The target is a GIY-YIG nuclease family protein from Cyclobacteriaceae.

Target sequence: MKTFLYILHSQQLNRFYTGITTLEVEERLENHLAKKYSPLNYTQKANDWEVFFHLVCEDYSQARKIENHIKRMKSYKYIQNLKLYPDISIKLLKKYQSF

Starting nanobody, numbered sequentially along the chain: EVQLVESGGGLVQAGGFLRLSCELRGSTFSSYDMAWFRQAPGKEREFVAGMYVIPLYAEFVKGRFTISRDNAKSTVYLQMSSLKPEDTAIYFCARIRKGSALGSSSYVDYWGRGTQVTVSS

In silico complex, binder last:
């Protein structure tokens, strides 16, 4: 099942949010902005989230592994580099290939 | 028809300044990354700067150029300072495929026709 790894940015918070979805990324973003998720979800802290980056993954498992990798890096610069250098995401897709 | 219309190129002495502009007509601007690429004679087209909200720059820029945008005018700018003869090139405006990486011409939806920048010694 086609799954997206996505990264949102809020200028108000000056923060990134990393997630995955089987929805189209714009639909997922609209759901965040409409406050459809838990009030404890970090995305509920701002109303100006926009898509910064997305990556088409083969399936949910690959997307989850890449999401976890990005979250473990805990690096603003790493996220900017994903946007700047396509080779990074190409290597992540290969590293976490599903069967 | 989608058009990207660059302006602001020209001849300038080393150490000089230029401001490039690019207006997108006939399609959506505000939700897309916009970028500048350049191509010197005999070389491959290379990324210079891009942004949606966060400006990102090629390493060779080293703080000399600033990208900005005005969504109300559907226009992206490149403010160039401390220009060097090595900056001589045709500069191309580009709209990037939504959500894609900036640093490769492979992700460009639309190119402008380019504007010449020439920096003399």
């Amino acid at each position: 099942m086609k799954t997206f790894l996505y990264i949102l940015h809020s200028q108000q918070l000056n923060r990134f949010y990393t997630g995955i979805t089987t929805l189209e990324v714009e639909e997922r973003l609209e759901n965040h902005l409409a406050k459809k998720y838990s009030p404890l979800n970090y995305t509920q802290k701002a109303n100006d989230w926009e898509v910064f980056f997305h990556l088409v993954c083969e399936d949910y498992s690959q997307a989850r592994k890449i999401e976890n990798h990005i979250k473990r890096m805990k690096s603003y610069k790493y996220i900017q580099n994903l946007k700047l250098y396509p080779d990074i995401s190409i290597k992540l897709l290969k590293k976490y290939q599903s069967f | 028809e989608v058009q990207l219309v660059e302006s602001g190129g020209g001849l300038v002495q080393a150490g000089g300044f230029l401001r490039l502009s690019c207006e997108l007509r006939g399609s959506t601007f505000s939700s897309y990354d916009m970028a500048w690429f350049r191509q010197a004679p005999g070389k491959e087209r290379e990324f210079v700067a891009g942004m949606y909200v966060i400006p990102l720059y090629a390493e060779f820029v080293k703080g000399r150029f600033t990208i900005s945008r005005d969504n109300a005018k559907s226009t992206v700018y490149l403010q160039m300072s401390s220009l060097k003869p090595e900056d001589t090139a045709i500069y191309f405006c580009a709209r990037i495929r939504k959500g894609s990486a900036l640093g490769s011409s492979s992700y460009v939806d639309y190119w402008g026709r380019g504007t010449q920048v020439t920096v003399s010694s």

Every structure and every effect on binding described here was predicted by computation, not measured.

Round 1 introduced K98T/G99D/L102Y into CDR3 of the binder, and computed binding fell sharply. Originally, K98 had grazed target E26 and H54, while G99 and L102 formed backbone hydrogen bonds with target H54 and K83, respectively. The mutant could not be placed reliably, leaving the cause unresolved.

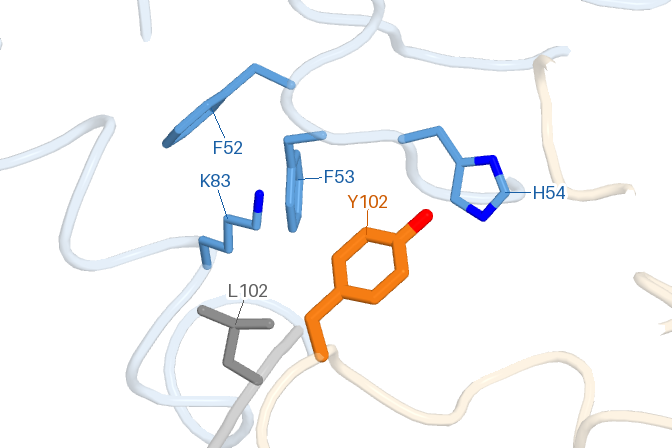
L102Y near target F52, F53, H54 and K83, with the old side chain gray, the new one orange and target residues blue. Dashes in these pictures mark polar contacts in a single prediction; only those that persist from model to model count as bonds in the text.

Round 2 tried K98R/A101V/G103K in CDR3, and predicted binding was essentially unchanged. R98 formed a salt bridge with target E26, V101 extended the alanine's contact with target P86 to F53 and K83, and K103 added packing against target L84 and Y85. Binder Y107 lost its contact with P86, which may have offset these gains. The starting design remained the running best.

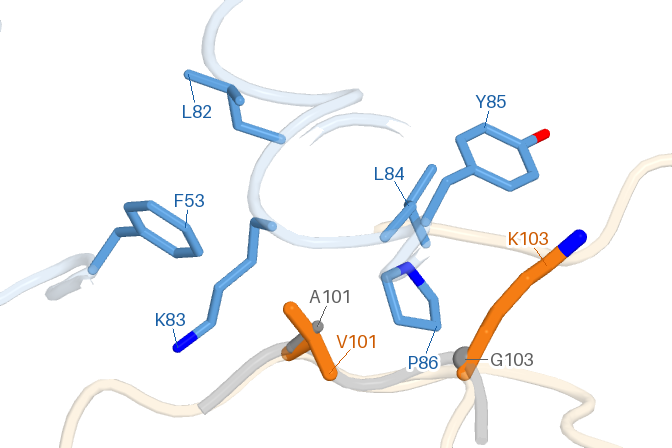
A101V and G103K beside target F53 and the stretch from L82 to P86.

In round 3, the CDR2 mutations Y52W/I54L reduced predicted binding. Binder Y52 had been hydrogen-bonded to target E50, and binder I54 had rested against target H9, F16 and F52. Either new shape may have fitted poorly, but the modelled complex was too uncertain to tell.

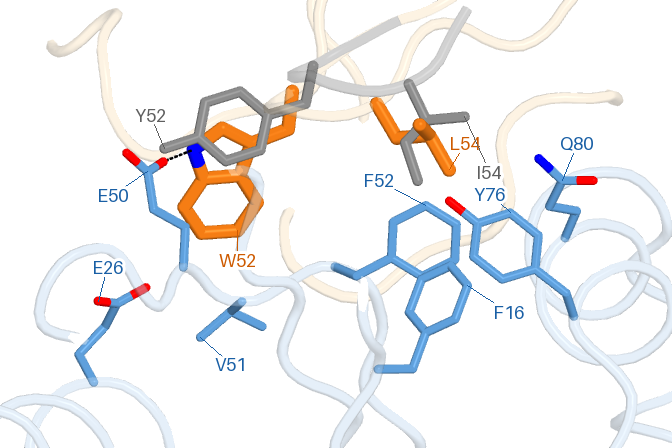
Y52W and I54L with target F16, E50, V51 and F52.

Round 4, Y52R/G103P, also scored below the running best in predicted binding. Binder R52 gained a salt bridge with target E50 and a hydrogen bond to the V51 backbone. P103 packed against target L84 and P86 but lost the glycine's backbone bond to L84, and binder S100 lost its bond to target K83. Proline has no amide hydrogen and restricts the backbone, so it may have disturbed the loop's pairing with the target.

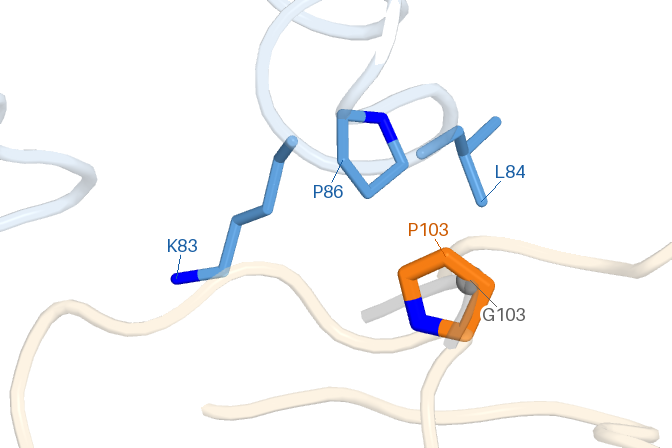
G103P next to target K83, L84 and P86.

With S31K/S100A/A101V in round 5, computed binding went up, giving a new running best. In CDR1, K31 brushed target E50, where the serine had made no stable contact. A100 kept the backbone hydrogen bond to target K83, so that bond did not need the serine hydroxyl. V101 again reached target F53, K83 and P86, while binder Y107 left P86. The larger hydrophobic side chain plausibly helped, though its effect was not isolated.

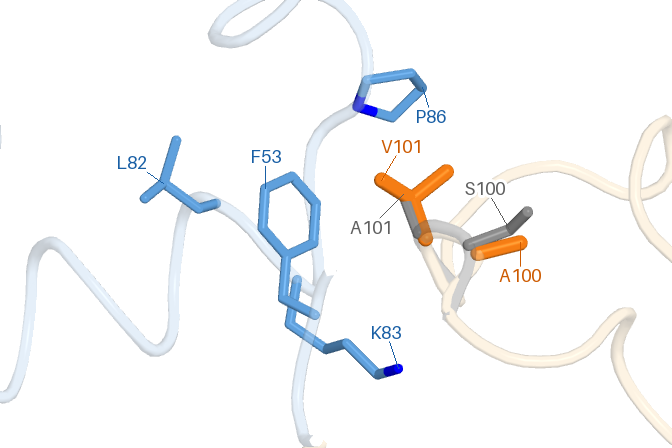
S100A and A101V near target F53, L82, K83 and P86.

Round 6 made the single CDR2 mutation Y52H, which was expected to enhance affinity and was carried forward. The histidine still lay against target E50 but lacked the tyrosine's hydrogen bond. The contacts did not explain the gain; a smaller ring may simply have fitted more easily.

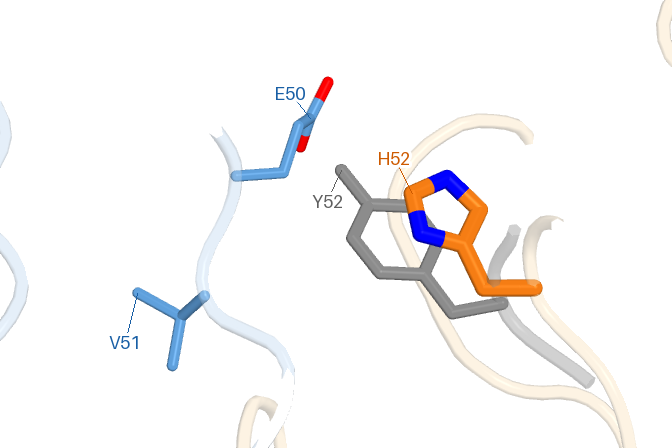
Y52H beside target E50 and V51.

Round 7 paired D33G in CDR1 with G99N in CDR3, and predicted binding was greatly reduced. No trustworthy pose emerged. Removing the carboxylate of binder D33 ruled out its salt bridge with target K83, and adding a side chain at G99 may have crowded the backbone pairing with target H54. Either could have been responsible.

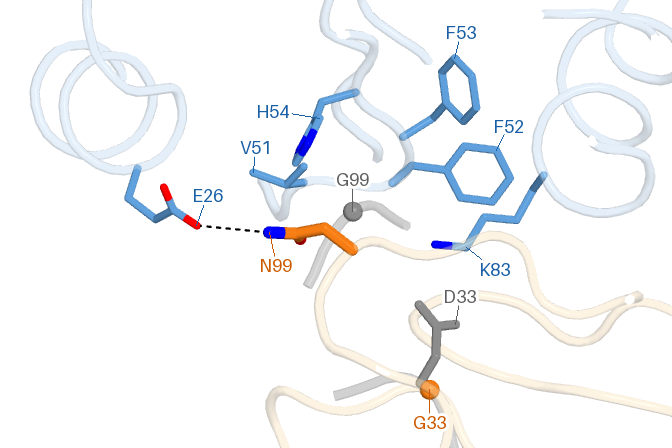
D33G and G99N with target F52, F53, H54 and K83.

I54N/A100Q, in round 8, was expected to reduce affinity substantially, and its binding geometry was uncertain. Binder I54 had been packing against target H9 and F16, and A100 had bonded to target K83 through its backbone. A polar amide probably suited the aromatic patch poorly, although the longer side chain at binder position 100 could also have interfered.

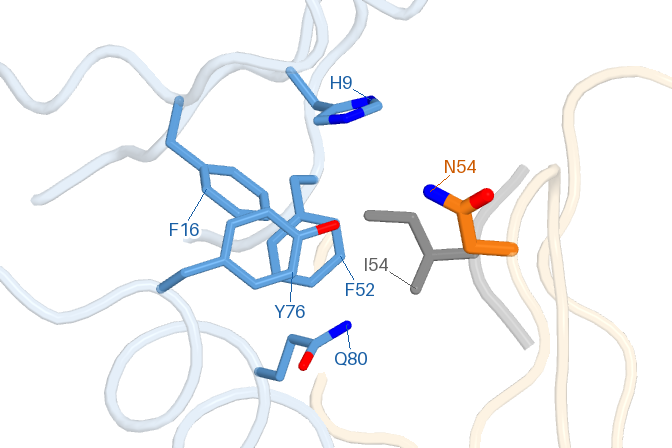
I54N facing target H9, F16, F52 and Q80.

In round 9, K31N/V101H/G103F sent computed binding far down. N31 lost the faint contact with target E50. Binder V101 had by now been lying along target K83 through P86, whereas H101 sat against V51, F52 and F53. F103 bonded to the backbone of target K83 instead of L84, and binder G99, A100 and L102 all lost their backbone hydrogen bonds. The bulky rings appeared to have pushed CDR3 out of register.

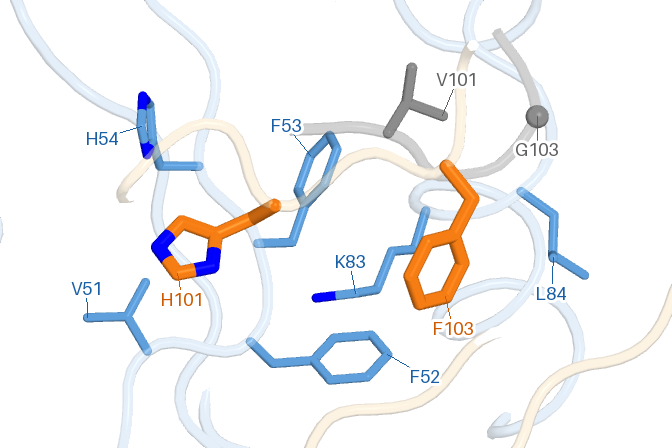
V101H and G103F near target V51 to H54, K83 and L84, with the old binder laid onto the new pose.

Round 10 tested I54F alone, and it scored far below the running best in predicted binding. The phenylalanine kept the isoleucine's contacts with target H9 and F16 and also reached F52 and Q80. Touching more of the target did not help, perhaps because the site favored the shape of isoleucine over a flat ring.

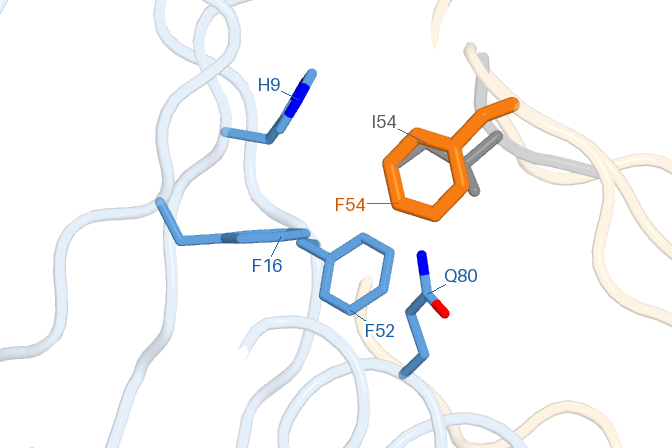
I54F among target H9, F16, F52 and Q80.

Predicted binding dropped steeply with I54V/V101P in round 11. The shorter V54 touched target H9 and F52 but no longer F16, and binder L56 gained contact with target F52. P101 retained only target P86 from the stretch that valine had covered. Thinner packing in both loops was a plausible cause.

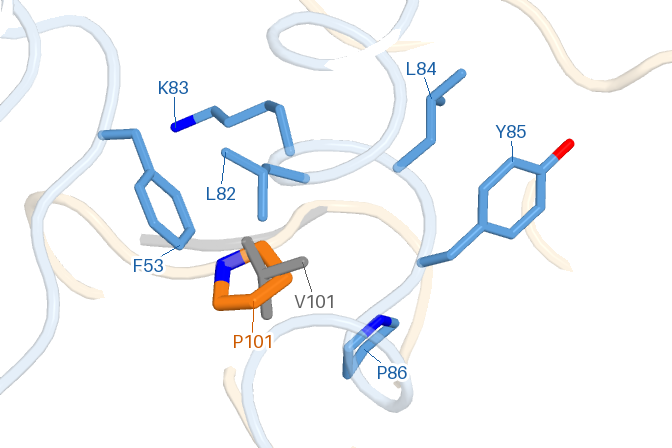
V101P beside target F53 and L82 through P86.

Round 12 brought L102F/G103E, and computed binding went down markedly. Both binder residues kept their backbone bonds, F102 packed against target K83 as the leucine had, and E103 added contact with target L84 and Y85. These contacts offered no explanation, leaving the aromatic bulk and the new negative charge as suspects.

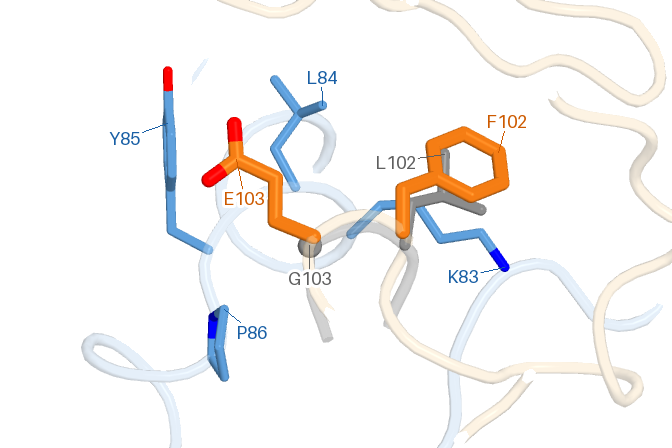
L102F and G103E along target K83, L84, Y85 and P86.

In round 13, K98R/G103K improved predicted binding and became the running best. Where K98 had only grazed the target, R98 packed against target E26 and V51 and formed a salt bridge with E50. K103 kept the backbone bond to target L84 and laid its side chain against L84 and Y85. Both mutations had been part of the neutral round 2, when R98 paired with E26 instead. Their value therefore seemed to depend on the surrounding residues, possibly including binder H52 next to target E50.

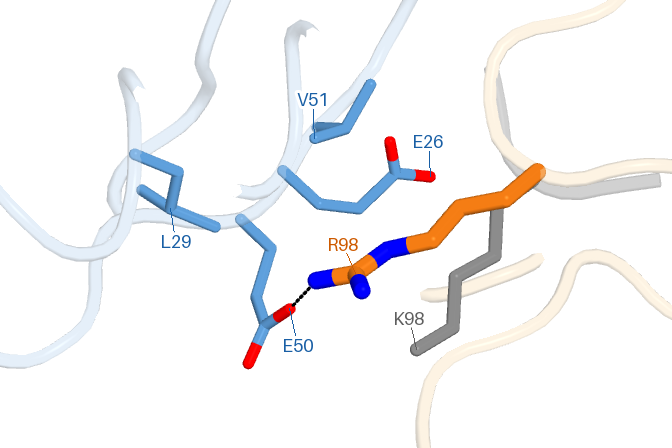
K98R with target E26, L29, E50 and V51.

Round 14, I54W, was expected to weaken affinity severely. The isoleucine had sat against target H9 and F16, and the tryptophan variant gave no dependable pose. As with phenylalanine, a large ring probably did not fit this site.

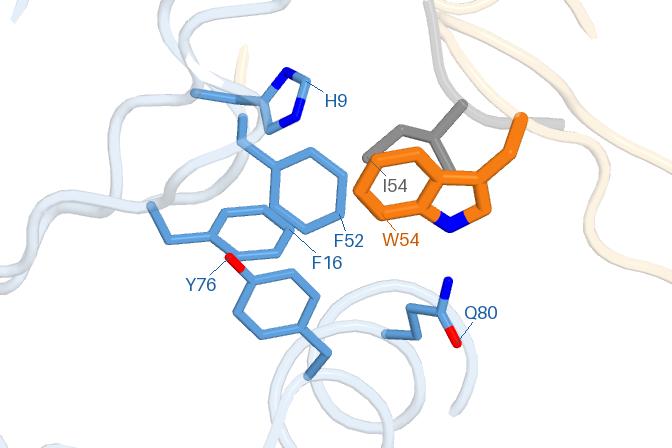
I54W near target H9, F16, F52 and Y76.

V53A in round 15 left computed binding about level, and the valine was retained. Binder V53 in CDR2 had packed against target H9 and Q11, which alanine only just reached. That packing apparently contributed little.

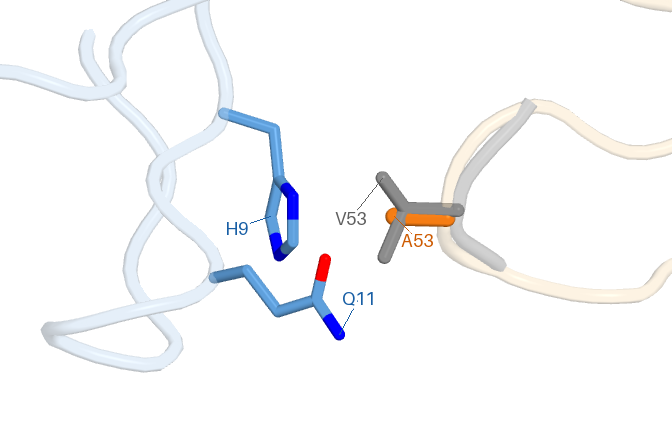
V53A next to target H9 and Q11.

Round 16 combined V101P/K103G, and predicted binding was reduced. P101 touched target F53 and P86 but gave up the valine's contacts with K83, L84 and Y85. G103 preserved the backbone bond to target L84 without the lysine's packing on L84 and Y85. Together, the mutations left this target segment less covered, which probably explained the decline.

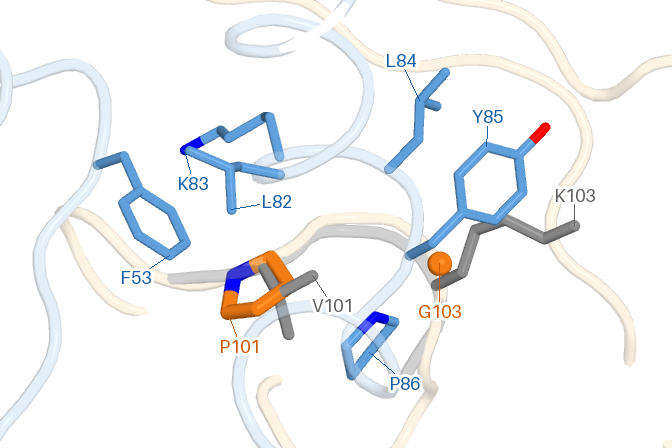
V101P and K103G beside target F53 and L82 through P86.

The best design overall came from round 13 and carried S31K/Y52H/K98R/S100A/A101V/G103K. Its predicted binding was far above that of the starting nanobody, and its interface was modelled with confidence.

Final sequence: EVQLVESGGGLVQAGGFLRLSCELRGSTFSKYDMAWFRQAPGKEREFVAGMHVIPLYAEFVKGRFTISRDNAKSTVYLQMSSLKPEDTAIYFCARIRRGAVLKSSSYVDYWGRGTQVTVSS

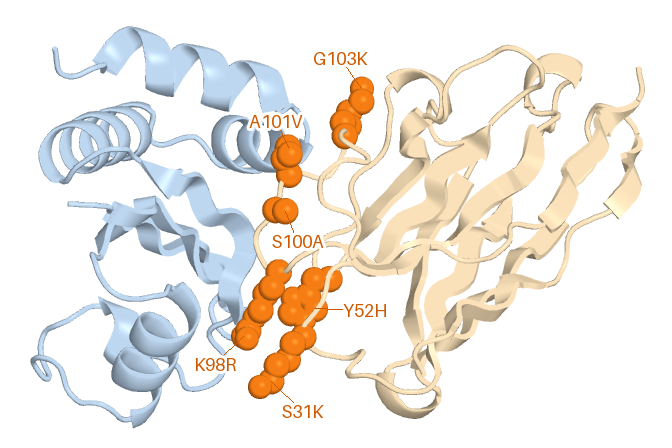
The whole final complex, with the target pale blue, the binder pale orange and side chains that differ from the start shown as orange spheres.

Overall, the predictions favored a CDR3 whose backbone paired with the target: G99 with strand residue H54, and A100, L102 and K103 with K83 and L84 at the end of a helix. Around those bonds, the preferred binder side chains were valine at 101, leucine at 102 and lysine at 103, together covering target K83 through P86. Binder D33 and R98 supplied charges complementary to target K83 and E50, while binder L56 and framework F47 packed against target L84, though these last two were never varied.

In CDR2, the predictions favored histidine over tyrosine at 52 and isoleucine at 54 against target H9 and F16, while position 53 tolerated alanine. Every variant that replaced I54 had lower predicted binding, and aromatic rings there were the clearest thing to avoid. Removing D33, adding a side chain at 99, placing proline or a ring at 101 or 103, an aromatic at 102 or glutamate at 103 also looked unfavorable, although these were tested only in combinations.